Student: A tyrosine on a loop marks this site on AF_1994, an uncharacterized protein from Archaeoglobus fulgidus.

The target sequence is: SVTVGHTTVYYTNVPDAKAEVLAGYLQEEFGFTSDTDILLSMSGNEYEVRIPSSYSSPSEVEESFKVYFALLASRVSEEVFFGSPVKLVLVTHQNDELFAVKNQYSFEKAGRVFVYFKGVDREQAFNLANYLESLVGENYDWDVIFEQSEGVYHVVPFVGINDASELTPEMENSYQSMATELEDVLGGDVVVHLVNFEGYEVAAFEG

The starting binder, a nanobody, is: QGQLVESGGGLVQPGGSLRLSCADAGSTFSSYYMAWYRQAPGKERELVARISSGDSTNYADFVKGRFTISRDNAKSTLYLQMNSLKPEDTAMYYCARVRYSGSSFGYDYWGQGTRVTVSA

Backbone model:
Amino acid sequence: SVTVGHTTVYYTNVPDAKAEVLAGYLQEEFGFTSDTDILLSMSGNEYEVRIPSSYSSPSEVEESFKVYFALLASRVSEEVFFGSPVKLVLVTHQNDELFAVKNQYSFEKAGRVFVYFKGVDREQAFNLANYLESLVGENYDWDVIFEQSEGVYHVVPFVGINDASELTPEMENSYQSMATELEDVLGGDVVVHLVNFEGYEVAAFEG
Amino acid sequence: QGQLVESGGGLVQPGGSLRLSCADAGSTFSSYYMAWYRQAPGKERELVARISSGDSTNYADFVKGRFTISRDNAKSTLYLQMNSLKPEDTAMYYCARVRYSGSSFGYDYWGQGTRVTVSA
């Protein structure tokens, strides 16, 4: 096993160096203040990471946490395992499975703007991340999904409003301006989709 | 990572009031929920209140109408007005950016916090 802070990784068929990177990554991500045992294994081409929680049943896991956990799987794949397939498993303290996700996106970042992308070039994802960071600064946490479908770039920032009734004119103006500017940054048609943290779209803006 | 700066804590008598502030440096049109958490000595961290960027609020049951969370997006500042304070409110108070609802996996980008002491 390997320990960083309160995070101990027990591993099989995985190099010591990768287990140590995972321990550090999860300690930073979750900031565990109580000793936490992570199980890491590799089967076939896929790393499995079992993360204990204080949830006692699947129905206790909120939709917003499931969205977060799914995005985390993509970050772990890229940042710890160099893009390898990753399965994250949320478990009870007795190691009973509550919820599992697999990485679905590649990942780029600028500061704390995190871009989860599929079907676009990494250079475009990097350009998007830098553009967004230029708007909000290096210490602003922002998760954004970035895809291309049917010749259109879809930029999907997560936002802290529950539904469209919370959308202010200032937010509307800001996101419309963003959609327009992104057409120059990305070199094509853009739609910006605001989604809440449960993954529901609350508004859309065409560039 | 310590870009959230809490202030406004202090020593107060039971029944008194305090207003906590949290400056969120580098935040502009933040799309986050913002939250106040507290941690008493020897206890686990717990959510006090959460507010969306559209000012929808959620409070822990123990608040019972005594606290009010608010935000000023133009100043990138979060507030907690605490009234009718009780000795059991004694704790370190932390603000946080919140990307998912309250679980034991809450975000850990905490500042130094601000201490509230309610002496009997």

Numbered sequentially along each chain, with no antibody scheme, that target residue is Tyr140. How should I read the results?

Tutor: Structures and effects on binding are all computed, not measured, and reflect how a prediction model rates each interface. The starting design has no reliable placement on the target.

Student: The first round changes binder Ser52 to Thr in CDR2 and Phe105 to Ile in CDR3. What happens?

Tutor: It fares just as poorly in silico. Neither version settles into a trustworthy pose, so there are no contacts to compare, and the start remains the best design so far.

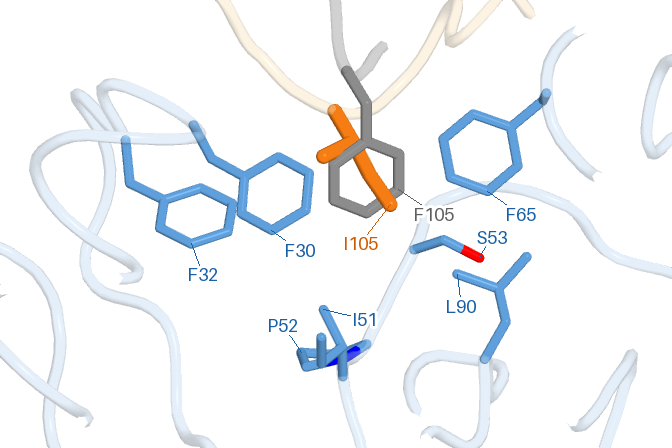
Binder Phe105 to Ile, with the old side chain gray, the new one orange, and target residues including Phe30, Phe65 and Leu90 blue. Here and below, any dashes link polar atoms that lie close in one sampled model; some don't hold up in repeat predictions, and the text doesn't count them.

Student: What about Ser27 to Asp in CDR1, with Gly102 to Ser in CDR3?

Tutor: The modelled interaction gets far stronger, and both mutations carry forward. A definite pose emerges, with Asp27 hydrogen bonding to target Tyr140, while Ser102 bonds to target Tyr55 and rests against Phe65. Short polar side chains plausibly suit these tyrosines, though neither mutation can take sole credit.

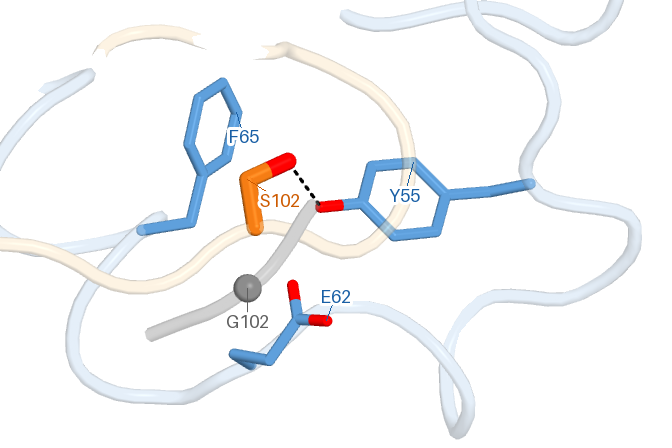
Binder Gly102 to Ser beside target Tyr55, Glu62 and Phe65.

Student: And binder Gly26 to Leu, Ser101 to Gln and Ser102 to Ile?

Tutor: That set underperforms the best design so far in silico and is dropped. Leu26 loses glycine's faint contact with target Tyr140. Gln101 keeps the backbone bond to target Ser64 and reaches Glu62. Ile102 lies against target Phe65 and Tyr68 but has no hydroxyl for Tyr55, which may be part of the cost.

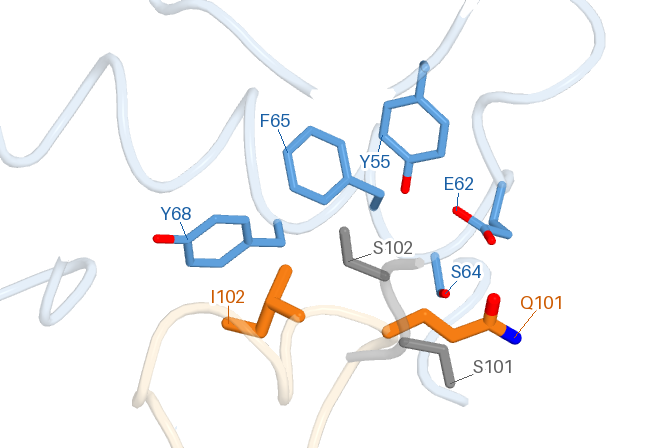
Binder Ser101 to Gln and Ser102 to Ile near target Tyr55, Glu62, Ser64, Phe65 and Tyr68.

Student: Next come Ser31 to Tyr and Tyr32 to Val in CDR1, with Arg97 to Asn, Arg99 to Ile and Tyr107 to Phe in CDR3.

Tutor: The modelled interaction becomes far weaker, and none is kept. Beforehand, Ser31 hydrogen bonds to target Tyr140 and Trp142, Tyr32 leans on target Tyr140 and Asp141, and Arg99 forms a salt bridge with target Asp143. Afterwards there is no dependable pose. Disrupting that polar network is a likely cause, but no single mutation can be blamed.

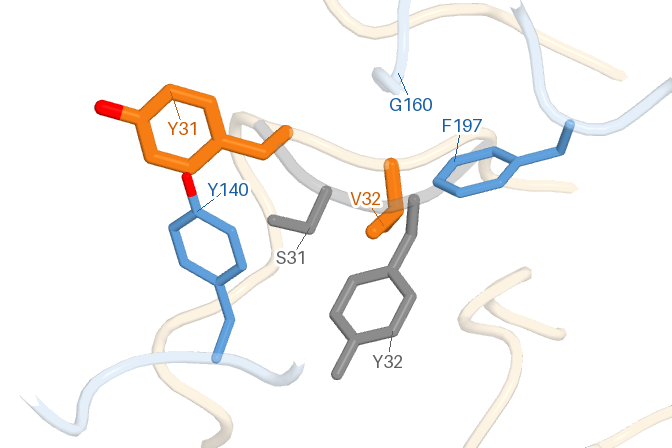
Binder Ser31 to Tyr and Tyr32 to Val near target Tyr140, Gly160 and Phe197, with the old binder laid onto the new pose.

Student: How do binder Asp27 to Phe, Ser52 to Thr and Ser102 to Gly fare?

Tutor: They underperform in silico and are discarded. Thr52 keeps serine's hydrogen bond to target Glu166 and adds some packing. However, Phe27 gives up the bond to target Tyr140, and Gly102 lets go of target Tyr55 and Phe65. Those losses may outweigh the gain.

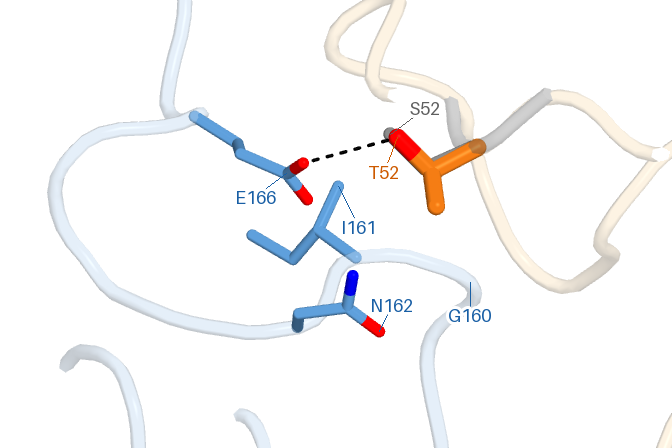
Binder Ser52 to Thr beside target Gly160, Ile161, Asn162 and Glu166.

Student: Suppose Ser52 to Thr and Ser102 to Gly come instead with Asp27 to Ser, Ser101 to Pro and Tyr107 to Thr?

Tutor: This slightly outperforms the best design so far in silico, and the whole set carries forward. Ser27 trades a hydrogen bond for packing against target Tyr140, Thr52 still bonds to target Glu166, and Gly102 only grazes the surface. Pro101 retains the backbone bond to target Ser64 and adds contact with Phe197, while Thr107 meets target Tyr68. Proline may stiffen CDR3 enough to offset losing Ser102, though its effect is not isolated.

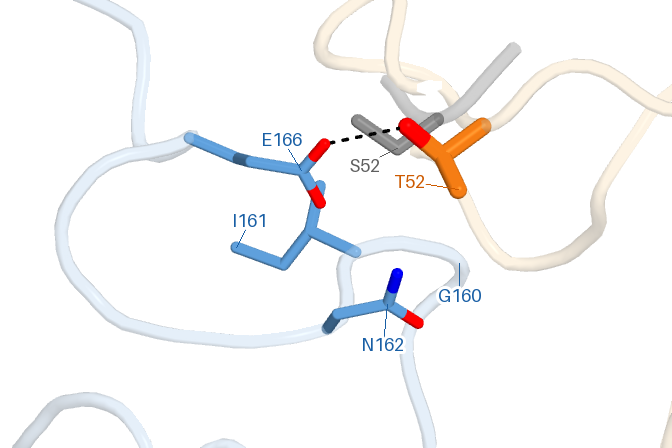
Binder Ser52 to Thr with target Glu166 and the stretch from Gly160 to Asn162.

Student: What follows from binder Thr28 to Pro and Ser104 to Thr?

Tutor: The modelled interaction stays about level, so neither is adopted. Pro28 still touches target Glu170 but loses threonine's hydrogen bond to Ser174. Ser104 only skims target Ser54 and Tyr55, and Thr104 makes no lasting contact. Neither original side chain seems essential here.

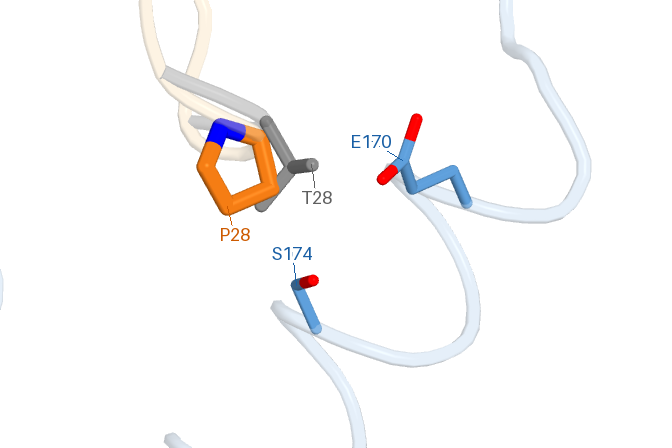
Binder Thr28 to Pro beside target Glu170 and Ser174.

Student: And binder Ser31 to Asp, Pro101 to Ser and Ser104 to Arg?

Tutor: The design underperforms by a wide margin in silico, loses its defined pose and is set aside. Ser31 had nestled against target Tyr140 and Trp142 and bonded to the backbone of Asp141, where a negative charge could be unwelcome. Removing Pro101, with its contact to target Phe197, is another possible cause.

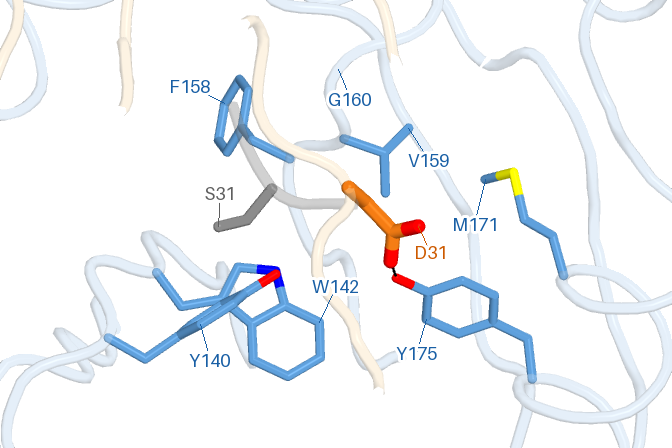
Binder Ser31 to Asp among target residues including Tyr140, Trp142, Phe158 and Tyr175.

Student: What does a round with binder Ser27 to Asp, Thr28 to Pro and Val98 to Ile give?

Tutor: A near tie in silico, leaving the best design so far in place. Asp27 hydrogen bonds to target Tyr140, and Pro28 shifts onto that ring, away from target Glu170 and Ser174. In CDR3, Ile98 just brushes target Phe197, as valine does. The exchanges appear to balance.

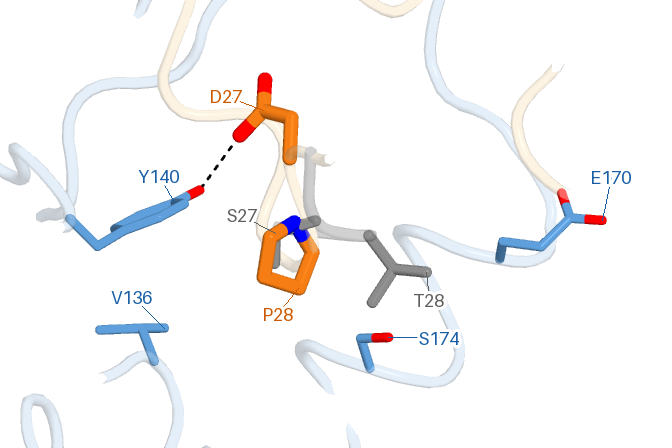
Binder Thr28 to Pro and Ser27 to Asp near target Val136, Tyr140, Glu170 and Ser174.

Student: Within CDR3 alone, how about Pro101 to Ser, Ser103 to Leu and Ser104 to Arg?

Tutor: The modelled interaction gets much weaker, with no credible pose, and nothing is retained. The serines at 103 and 104 had only marginal contacts, whereas Pro101 engaged target Ser64 and Phe197. Both rounds that remove this proline lose the pose, but both also introduce Arg104, so they cannot separate those effects.

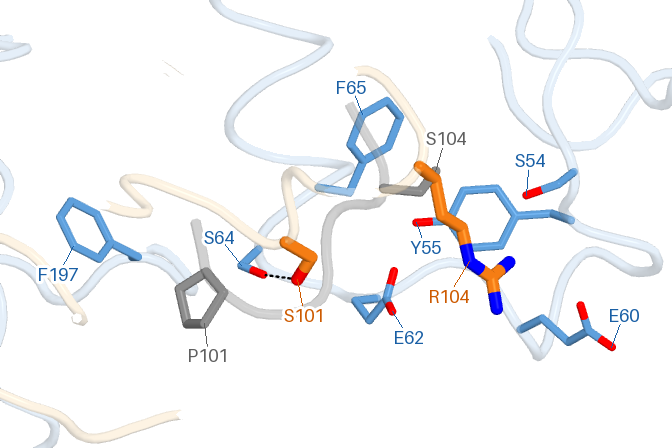
Binder Pro101 to Ser and Ser104 to Arg near target residues including Tyr55, Glu60, Ser64 and Phe197.

Student: Then take binder Thr28 to Pro, Gly102 to Ser, Ser103 to Asn and Ser104 to Arg.

Tutor: Here the modelled interaction grows slightly stronger, and all are kept. Pro28 holds on to target Glu170 without the Ser174 bond. In CDR3, glancing contacts become specific ones. Ser102 hydrogen bonds to target Tyr55 and Glu62, and Asn103 also bonds to that glutamate. Arg104 lies along target Tyr55, bonds to the backbone of Ser54 and forms a salt bridge with Glu60.

Hydrogen bond donors and a positive charge make sense on this acidic loop. Since Arg104 is accommodated here, losing Pro101 becomes the likelier explanation for those earlier collapses.

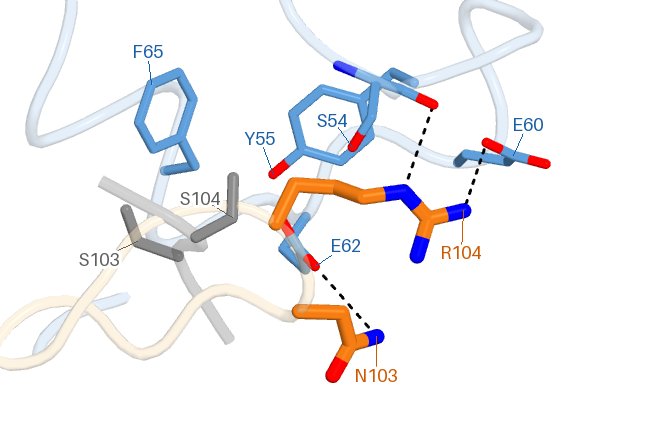
Binder Ser104 to Arg and Ser103 to Asn beside target Ser54, Tyr55, Glu60, Glu62 and Phe65.

Student: What comes of binder Ser27 to Asp, Asn103 to Asp and Gly106 to Thr?

Tutor: Performance in silico is about the same, and they are not taken up. Asp27 again bonds to target Tyr140, and Thr106 gains a faint contact with target Phe30. Asp103 keeps the backbone bond to target Glu62 but replaces asparagine's side-chain bond with a nearby like charge. The contacts don't clearly explain why that costs so little.

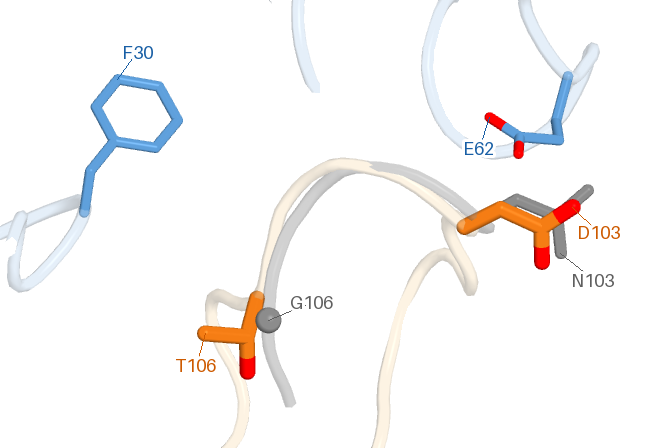
Binder Asn103 to Asp and Gly106 to Thr with target Phe30 and Glu62.

Student: And binder Ser27 to Leu by itself?

Tutor: It underperforms the best design so far in silico, so serine stays. Leucine touches target Val136 as well as Tyr140, but its neighbours pay. Binder Phe29 loses its backbone bond to target Tyr175, and binder Ser31 loses a hydrogen bond to target Tyr140. The extra bulk probably nudges CDR1 out of position.

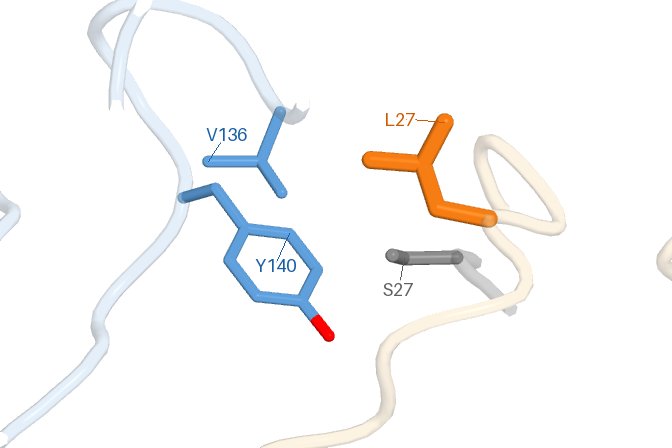
Binder Ser27 to Leu beside target Val136 and Tyr140.

Student: What about Ser56 to Asn in CDR2, with Arg99 to Tyr in CDR3?

Tutor: The modelled interaction is far weaker, and both are rejected. Ser56 hydrogen bonds to target Glu166, which Asn56 hardly reaches. Tyr99 bonds to the backbone of target Asp141 but loses arginine's salt bridge to Asp143 and its contact with Phe197. CDR1 also loses backbone bonds to target Tyr140. Either mutation, or both, could be responsible.

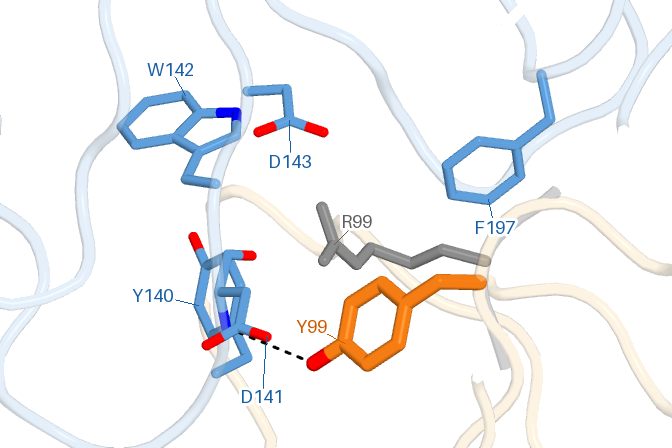
Binder Arg99 to Tyr near target Tyr140, Asp141, Trp142, Asp143 and Phe197.

Student: Which design comes out best overall?

Tutor: The one from the eleventh round, which far outperforms the start in silico and has a confidently predicted interface. It carries Thr28 to Pro, Ser52 to Thr, Ser101 to Pro, Gly102 to Ser, Ser103 to Asn, Ser104 to Arg and Tyr107 to Thr.

Its sequence is: QGQLVESGGGLVQPGGSLRLSCADAGSPFSSYYMAWYRQAPGKERELVARITSGDSTNYADFVKGRFTISRDNAKSTLYLQMNSLKPEDTAMYYCARVRYPSNRFGTDYWGQGTRVTVSA

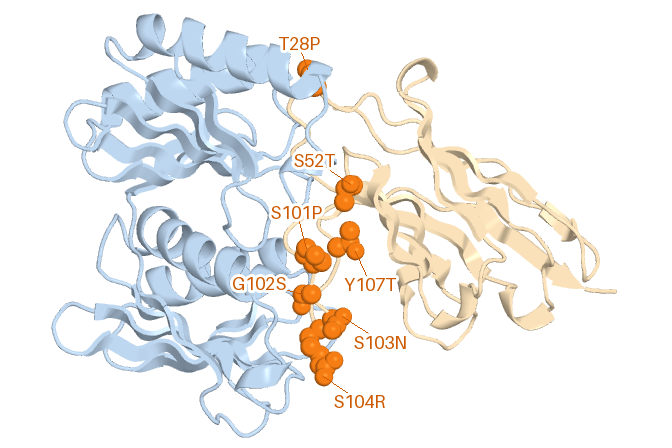
The whole final complex, with the target pale blue, the binder pale orange and side chains that differ from the start as orange spheres.

Student: So what does this target want from a binder?

Tutor: The predictions favor aromatic anchors surrounded by polar contacts. Binder Phe29 sits among target Trp142, Tyr175 and Met178, binder Tyr100 among target Tyr68, Phe158 and Phe197, and binder Phe105 against target Phe30, Phe65 and Leu90, although no round isolates these anchors.

Around target Tyr140, they favor serine at binder position 31 and serine or aspartate at 27. The target's acids take donors or positive charges: binder Thr52 and Ser56 for Glu166, binder Arg99 for Asp143, binder Ser102 and Asn103 for Glu62, and binder Arg104 for Glu60, with Pro101 probably shaping CDR3.

They disfavor a bulky hydrophobic residue at binder position 27. On the less direct evidence of combined mutations, they also argue against enlarging or charging Ser31, replacing Arg99 or Ser56, and pairing Ser101 with Gly102.